Mutating a minibinder against a Gemmataceae carboxypeptidase regulatory-like domain

The surface this binder covered ran from a patch of beta strands out to a proline-rich loop, with a few charged residues along one edge. It belonged to a carboxypeptidase regulatory-like domain-containing protein from Gemmataceae. The binder had 64 residues in three helices.

Target sequence: MTRILSRWGWAVIALISLLAAGCGGSDGRVPVNKTSGKLVWPEHKVLGLMVVLHPTDPAAPKLPAQLTGAVHADGNFTITCYDVSDGAPAGEYVVTIREAPMPDGTPRPKLPAAKYLDPKSSPLRVTTEKKPQNELPPLTISE

Starting binder: DDEDEEEYKFNPSHIEVYEEYLKEYVKQGISAKKRRKFRRFLRRLRRRYRRYLRRRRARRAARQ

Modelled complex:
Amino acid sequence: MTRILSRWGWAVIALISLLAAGCGGSDGRVPVNKTSGKLVWPEHKVLGLMVVLHPTDPAAPKLPAQLTGAVHADGNFTITCYDVSDGAPAGEYVVTIREAPMPDGTPRPKLPAAKYLDPKSSPLRVTTEKKPQNELPPLTISE
Amino acid sequence: DDEDEEEYKFNPSHIEVYEEYLKEYVKQGISAKKRRKFRRFLRRLRRRYRRYLRRRRARRAARQ
């Protein structure tokens, strides 16, 4: 029983290590896959909000910046990593909501419930895969 | 003025949100002074984004 569990755990670690070692090293980028979704907040405007994807796997590759997506007036967003709307690495994520950075004195968008603002409390989870386009299920938030 | 600020806050997706937000300012009747400040901010971001795109294009060409 324990030997079988150890072999499976070791194989998973080895596969993750192989993927990291398999990077071509040309520009040091982690492979990303186009990722889009929709933020839904019934009876509220979502314009000016931003979604942030936080890897749940502690062994996930480190990225030079957060995975973010600007939320349009209709709720649609696309995830940016290195280049505009290039997507996110395949994996599992917790999603948080924040306001887009704005100049001082700019009217601010309304924020949803505090739980959505912190990756430790947010109930929003998504999974992306190695495929040409990832369409996330709608992300519904509330006050 | 704000090279450090641009680098920290620069994210291409912010430009799209800011453009839509400025359109909302017009509808809300926000003061002309605040709209002008926001428009200047957008112009600075757009210039820095274009510089970023030029640098990225040059790097890609150098590798091919």
């Amino acid at each position: 029983m324990t030997r079988i569990l150890s072999r499976w755990g070791w194989a998973v670690i080895a596969l993750i290590s192989l993927l990291a070692a398999g990077c071509g090293g040309s520009d040091g980028r982690v492979p990303v896959n186009k990722t889009s979704g929709k933020l839904v907040w019934p009876e509220h405007k979502v314009l000016g909000l931003m979604v942030v994807l936080h890897p749940t796997d502690p062994a996930a590759p480190k990225l030079p910046a957060q995975l973010t997506g600007a939320v349009h007036a209709d709720g649609n967003f696309t995830i940016t990593c290195y280049d505009v709307s290039d997507g996110a690495p395949a994996g599992e994520y917790v999603v948080t909501i924040r306001e887009a950075p704005m100049p001082d004195g700019t009217p601010r968008p309304k924020l949803p419930a505090a739980k959505y603002l912190d990756p430790k409390s947010s109930p929003l989870r998504v999974t992306t895969e190695k495929k040409p386009q990832n369409e996330l299920p709608p992300l519904t938030i509330s006050e | 003025d704000d090279e450090d600020e641009e680098e920290y806050k620069f994210n291409p997706s912010h430009i799209e949100v800011y453009e839509e937000y400025l359109k909302e300012y017009v509808k809300q009747g926000i003061s002309a002074k605040k709209r002008r400040k926001f428009r200047r901010f957008l112009r600075r971001l757009r210039r820095r984004y274009r510089r970023y795109l030029r640098r990225r294009r040059a790097r890609r060409a150098a590798r091919q």

All structures and effects on binding here were computed, and none was measured in an experiment. Each mutant was made from, and compared with, the best design so far, which I call the parent. Mutations were always in the binder.

The first mutant had leucine in place of Tyr25, which lay in helix 2 against the target's Thr106 and Pro107. In this binder, the mutation was predicted to boost binding greatly, and the mutant became the parent. Leucine kept the Pro107 contact, the binder shifted, and its Lys34 gained a hydrogen bond to the target's Gly105 backbone. A smaller hydrophobic side chain probably let the loop settle more comfortably.

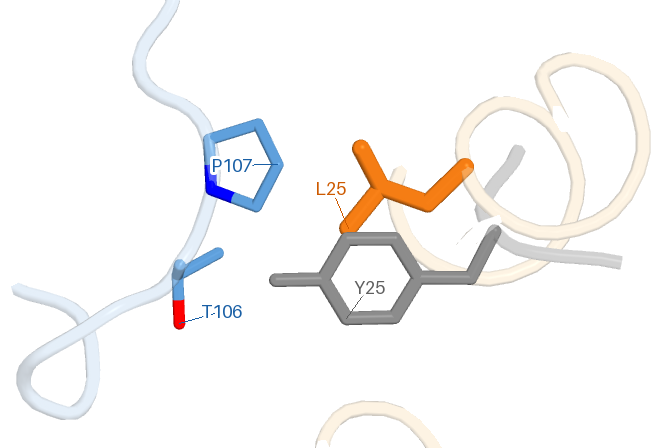
Leucine in place of Tyr25 beside the target's Thr106 and Pro107, with the old side chain gray, the new one orange and target residues blue. Here and below, any dashes link polar atoms that lie close in one sampled model; only those that persist from model to model count as bonds in the text.

Next came glutamine in place of Phe38 and valine in place of Phe41, both in helix 3. Both rings touched the target's Pro103, and Phe38 also covered Met102 and Thr106. This mutant was predicted to bind worse. Valine still reached Pro103, but glutamine only grazed the loop and the binder moved. Lost hydrophobic cover was a likely cause, though neither mutation was tested alone.

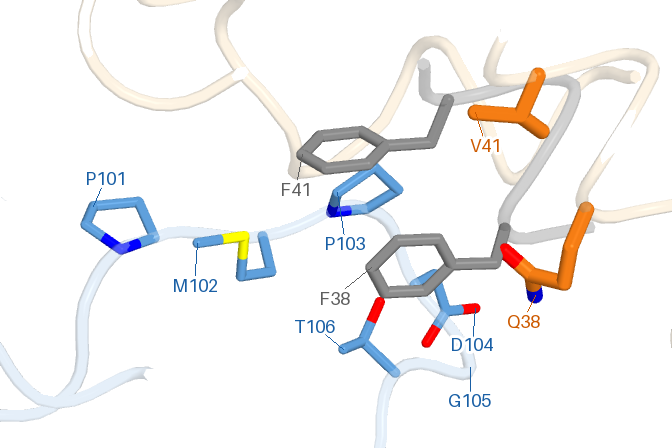
Glutamine in place of Phe38 and valine in place of Phe41, with target residues Pro101 to Thr106.

Serine in place of Leu25 altered the side chain resting on the target's Pro107. The computed verdict was strongly unfavorable. Serine hardly reached the proline, which suggested that this position needed enough nonpolar bulk to meet the ring, though less than tyrosine supplied.

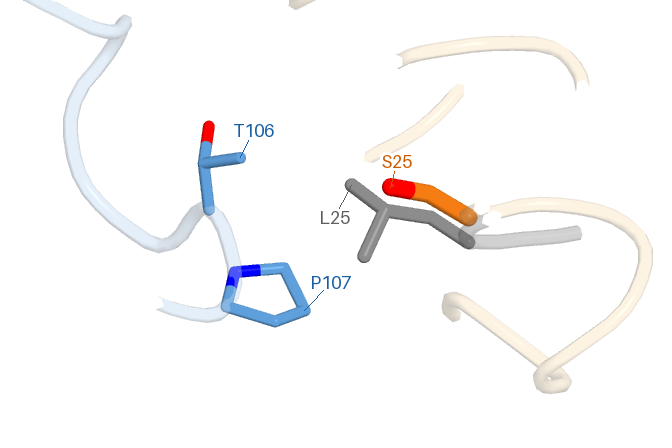
Serine in place of Leu25, with the target's Thr106 and Pro107.

Methionine in place of Glu20 was paired with arginine in place of Lys34. The glutamate lay against the target's Leu47 and hydrogen-bonded to His72 and the Ala73 backbone, while the lysine bonded to the Gly105 backbone. Together the mutations decreased predicted affinity. Arginine preserved its bond, whereas methionine kept only the Leu47 contact, making position 20 the likelier cause.

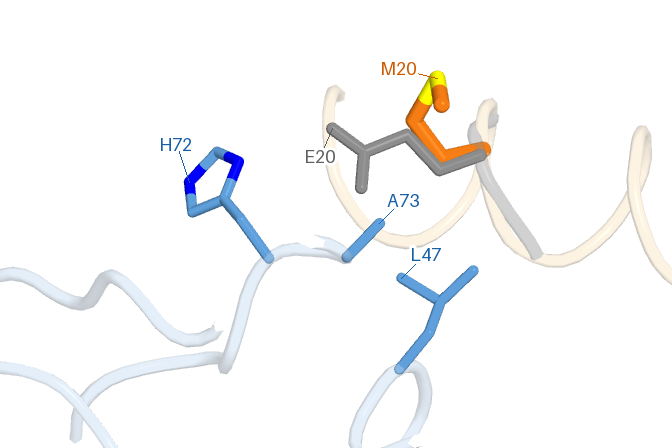
Methionine in place of Glu20, with the target's Leu47, His72 and Ala73.

Another mutant combined alanine in place of Ser13, a loop residue with no stable target contact, and leucine in place of Lys34, the partner of the target's Gly105. Relative to the parent, this improved modelled binding, and both mutations were carried forward. Alanine nestled against the target's Thr80 and Val84, and leucine traded the hydrogen bond for contact with Thr106. Either new nonpolar contact could have been responsible.

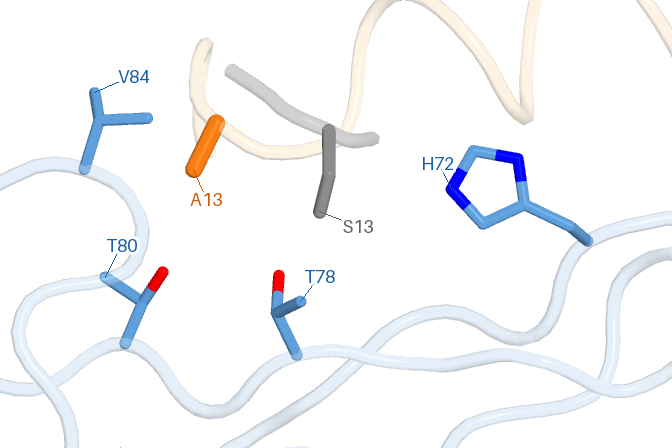
Alanine in place of Ser13, with the target's His72, Thr78, Thr80 and Val84.

Asparagine in place of Glu20 revisited the residue bonded to the target's His72 and Ala73. Predicted binding deteriorated sharply. The shorter, neutral side chain lost those bonds and only brushed Leu47 and His72. Taken with methionine, this suggested that the site wanted both reach and hydrogen-bonding ability.

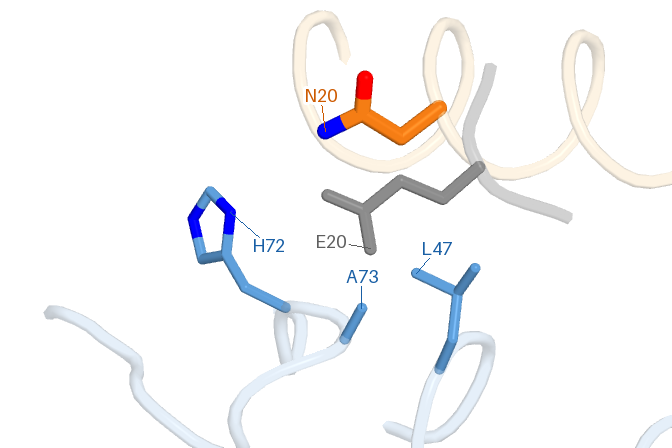
Asparagine in place of Glu20, with the target's Leu47, His72 and Ala73.

Tyrosine in place of Phe41 added a hydroxyl to a ring touching the target's Pro103. In the model, this reduced binding greatly. The ring stayed on Pro103, but the binder's Phe10 lost the target's Pro101 and Met102. The hydroxyl may have disturbed the nonpolar cluster around the loop.

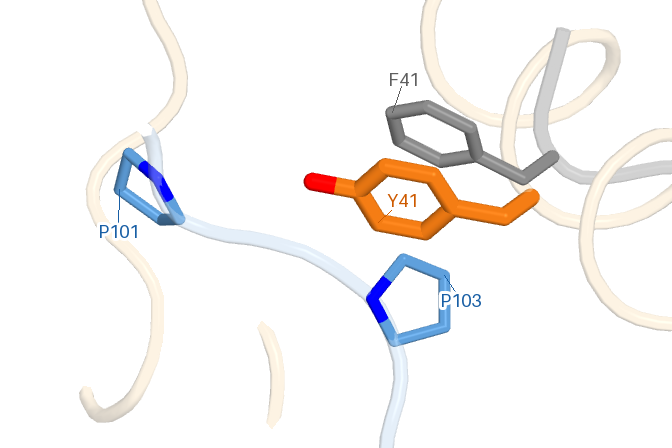
Tyrosine in place of Phe41, with the target's Pro101 and Pro103.

Alanine in place of Val17 shortened a helix 2 residue lying across the target's Ala70, Val71 and His72. The mutant was expected to bind far worse. Alanine kept Ala70 and His72 but lost Val71, so thinner packing against the strand may have mattered in this parent.

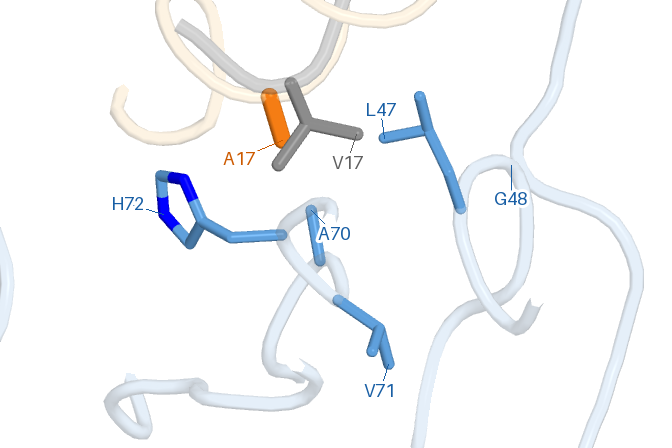
Alanine in place of Val17, with the target's Leu47, Gly48 and Ala70 to His72.

Alanine in place of Val17 was then combined with tyrosine in place of His14 and arginine in place of Lys37. Besides valine's strand contacts, the histidine touched the target's Met50 and Ala70, and the lysine bonded to the Asp104 backbone. The predicted verdict was unfavorable, though less so than for alanine alone. Tyrosine hydrogen-bonded to the target's Thr68, and arginine kept its bond and added Pro103. Either might have partly offset alanine, which now only skimmed the strand.

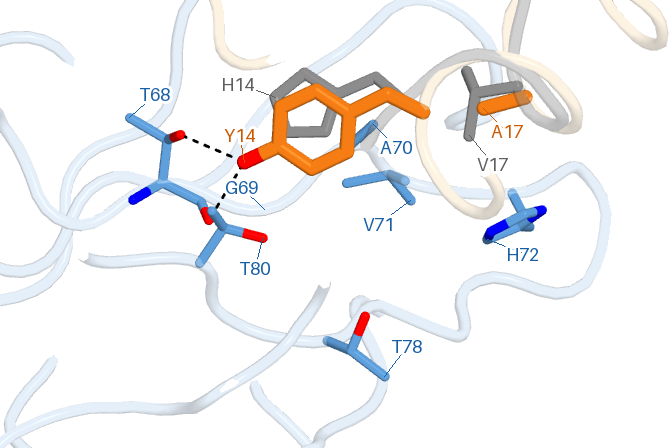
Tyrosine in place of His14 and alanine in place of Val17, with the target's Thr68 to His72, Thr78 and Thr80.

The next mutant carried valine in place of Glu24, aspartate in place of Tyr52 and glutamate in place of Arg56. Glu24 formed a salt bridge with the target's Lys45 and touched Leu47, Tyr52 touched and hydrogen-bonded to Asp83 and Val84, and Arg56 had no lasting contact. The combination increased predicted affinity and became the parent. Valine kept Leu47, aspartate made no stable contact, and glutamate sat near the like-charged Asp83. The binder's Arg63 gained a salt bridge with the target's Asp27, but the contacts did not readily explain the gain or single out a mutation.

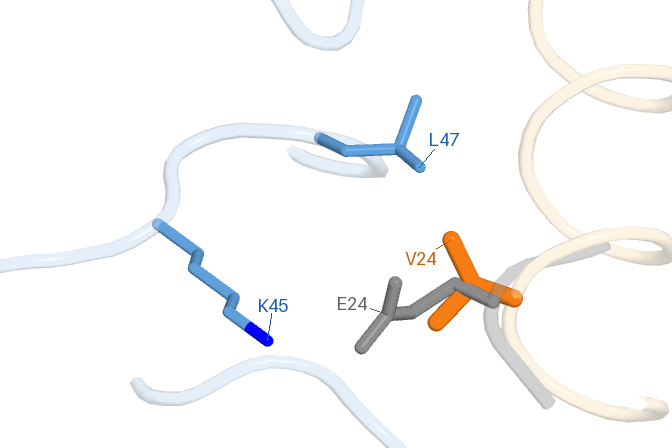
Valine in place of Glu24, with the target's Lys45 and Leu47.

Phenylalanine in place of Arg59 replaced a helix 3 residue that lay against the target's Arg29 and formed a salt bridge with Asp83. Its computed effect was to reduce binding. The ring found no steady partner, suggesting that the salt bridge had been worth the nearby positive charge.

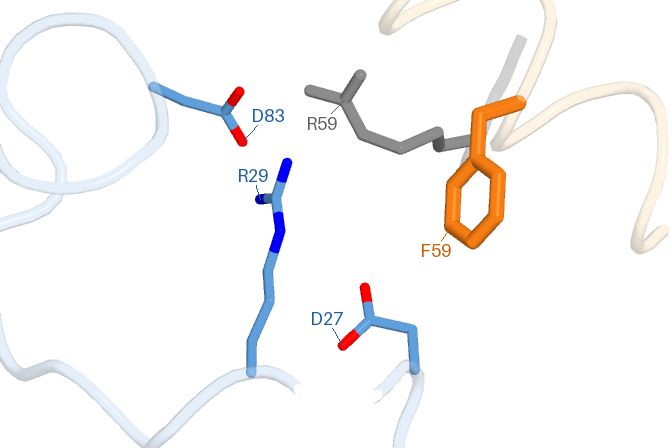
Phenylalanine in place of Arg59, with the target's Asp27, Arg29 and Asp83.

Leucine in place of Phe10 changed a binder loop residue spanning the target's Pro101, Met102 and Pro103. Predicted binding fell steeply. Leucine held none of those contacts. Aromatic faces stack well against proline, so hydrophobicity alone was probably insufficient.

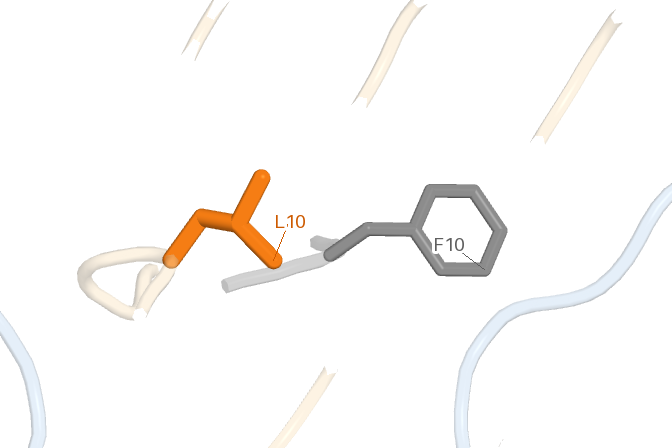
Leucine in place of Phe10, with the old binder laid onto the new pose and no target residue near enough to draw.

Threonine in place of Leu53 involved a residue only brushing the target's Val84. The mutation was predicted to reduce binding. Threonine made no stable contact, but so marginal a loss explained little. Its weaker preference for helices may have contributed.

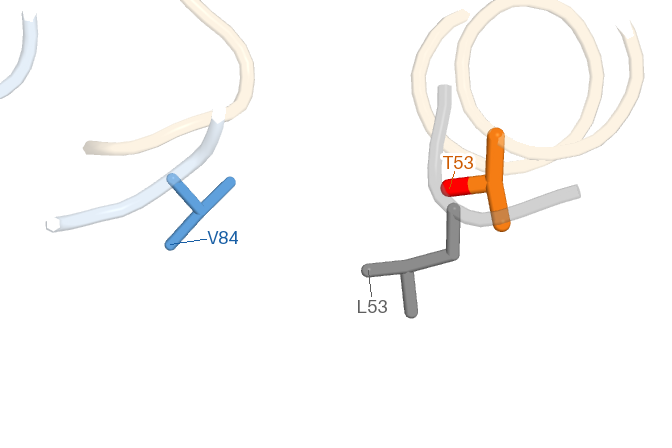
Threonine in place of Leu53, with the target's Val84.

Glycine in place of Lys37 removed the side chain bonded to the target's Asp104 backbone. This mutant was expected to bind about the same, and the parent stayed. Glycine made no contact, so the bond apparently added little, perhaps because water could take its place.

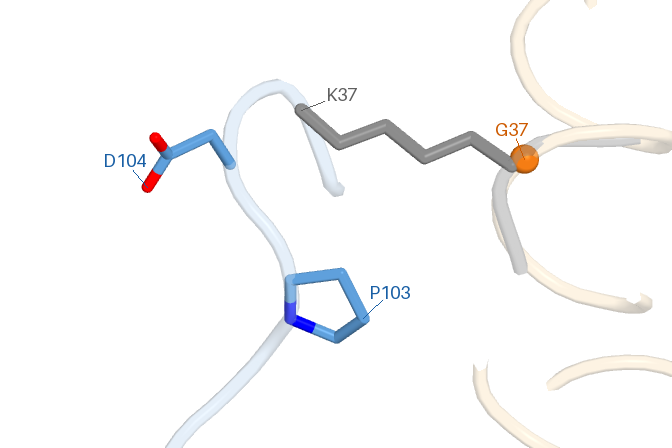
Glycine in place of Lys37, with the target's Pro103 and Asp104.

Aspartate in place of Asn11, asparagine in place of His14 and arginine in place of Glu56 came together. Asn11 grazed the target's Thr68 and Thr80, His14 touched Met50 and Ala70 and now bonded to Thr68, and Glu56 lay against Asp83. The computed verdict was very unfavorable. The binder shifted, and none of the new residues held a contact. Losing histidine's hold on the strands was a plausible cause, but was not isolated.

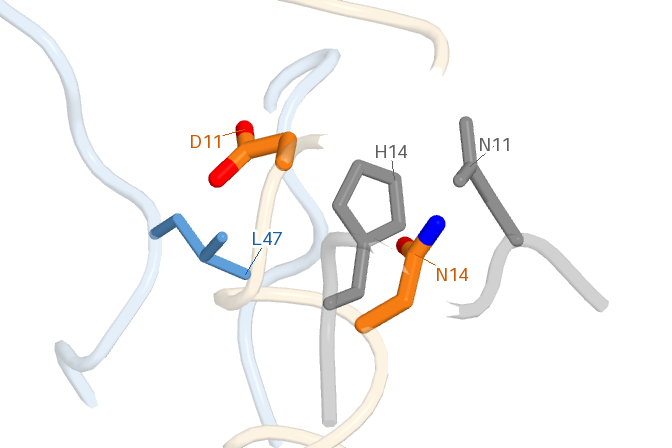
Asparagine in place of His14 and aspartate in place of Asn11, with the old binder laid onto the new pose and the target's Leu47 drawn.

Arginine in place of Glu56 was also tried with leucine in place of His14 and valine in place of Tyr18. The first two positions contacted the target as before, while Tyr18 touched Pro101 and Met102 and bonded to the Pro101 backbone. These mutations greatly decreased predicted affinity. In a shifted pose, leucine left the strands for Pro101 and valine kept only Met102. Arginine formed a salt bridge with Asp83, apparently too little compensation for the lost ring contacts and hydrogen bonds.

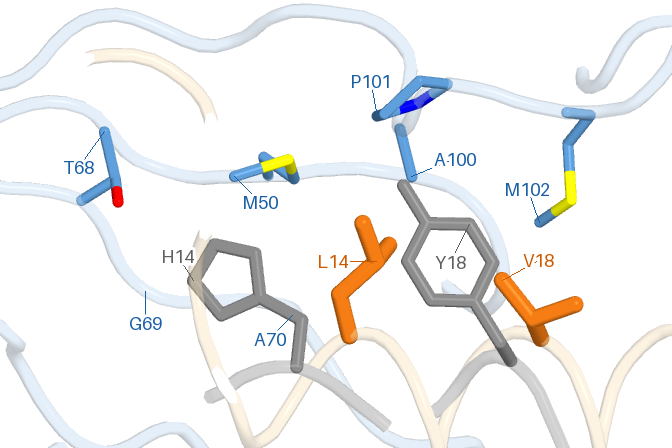
Leucine in place of His14 and valine in place of Tyr18, with the target's Met50, Thr68 to Ala70 and Ala100 to Met102.

Histidine in place of Glu56 tested the neighbor of the target's Asp83 by itself. Its predicted effect was to reduce binding, despite relieving the like-charge pairing. Histidine only grazed the target's Arg29 and Asp83, and the binder's Arg63 lost its bridge to Asp27. Glutamate may have helped indirectly by positioning this arginine-rich helix.

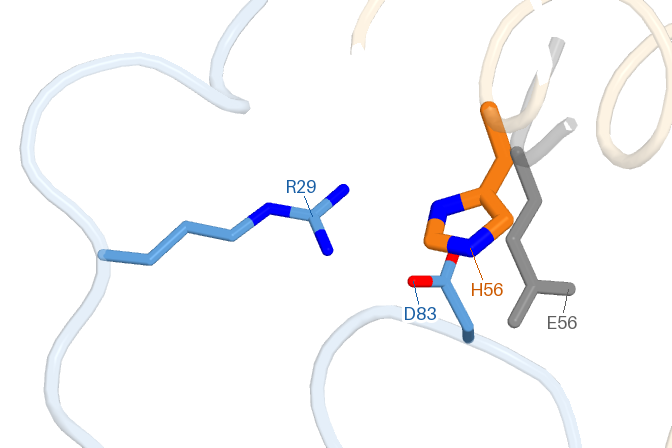
Histidine in place of Glu56, with the target's Arg29 and Asp83.

Alanine in place of Val17 returned in the newer parent, where valine still covered the target's Ala70 to His72. Modelled binding held steady, and the parent was kept. Alanine made only glancing contacts, so the contacts did not explain why it was tolerated now. Its cost evidently depended on the rest of the binder.

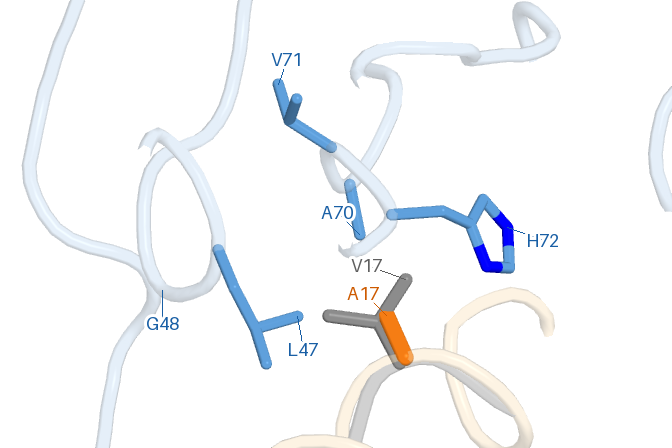
Alanine in place of Val17 in the newer parent, with the target's Leu47, Gly48 and Ala70 to His72.

Phenylalanine in place of Lys9 was paired with isoleucine in place of Tyr21. The lysine touched the target's Pro101, while the tyrosine lay among Leu47, Gly48, Met102 and Thr106 and bonded to the Pro107 backbone. The pair was predicted to reduce binding greatly. Phenylalanine added the target's Gln66 and Arg98, but isoleucine kept only Leu47 and Met102. Losing tyrosine's span from strand to loop seemed the likelier cause, though it was not tested separately.

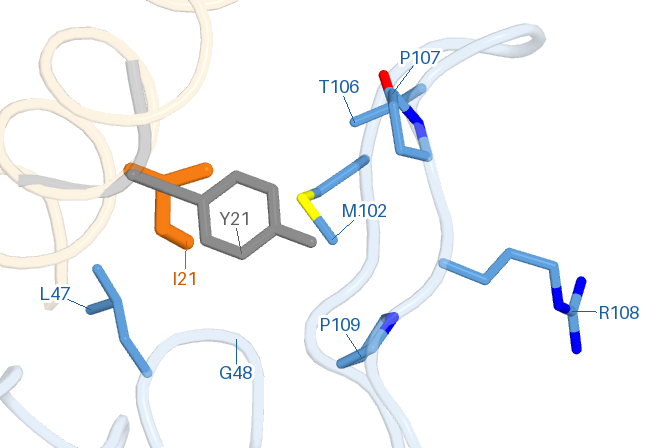
Isoleucine in place of Tyr21, with the target's Leu47, Gly48, Met102 and Thr106 to Pro109.

The best design overall carried Ala13, Val24, Leu25, Leu34, Asp52 and Glu56, and was predicted to bind far better than the start, with a confidently modelled interface.

Final binder: DDEDEEEYKFNPAHIEVYEEYLKVLVKQGISAKLRRKFRRFLRRLRRRYRRDLRRERARRAARQ

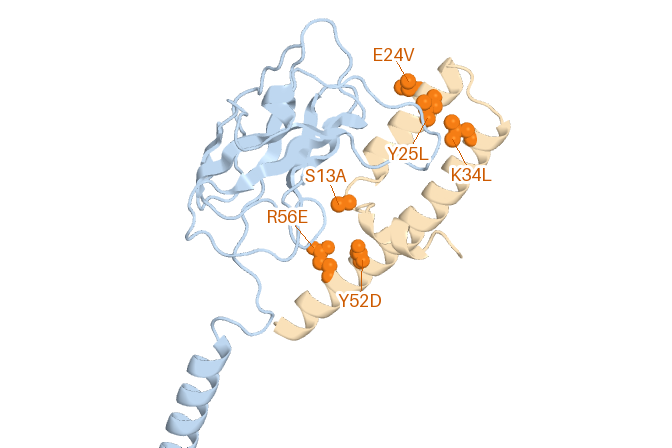
The final complex, with the target pale blue, the binder pale orange and side chains that differ from the start as orange spheres.

For this target, the predictions favored nonpolar cover on the proline-rich loop: phenylalanine at binder positions 10 and 41 and leucine at 25, with combined mutants also supporting Phe38, Leu34, Tyr18 and Tyr21. On the strands they favored Glu20 for its hydrogen bonds to the target's His72 and Ala73, and less certainly the binder's His14 and Ala13. Valine was the safer choice at 17. Near the target's Asp83 and Val84, they favored binder Arg59, Glu56 and Leu53, while Lys37 was dispensable. They argued against shortening Glu20, removing the ring at 10, or putting a hydroxyl-bearing residue at 25 or 41.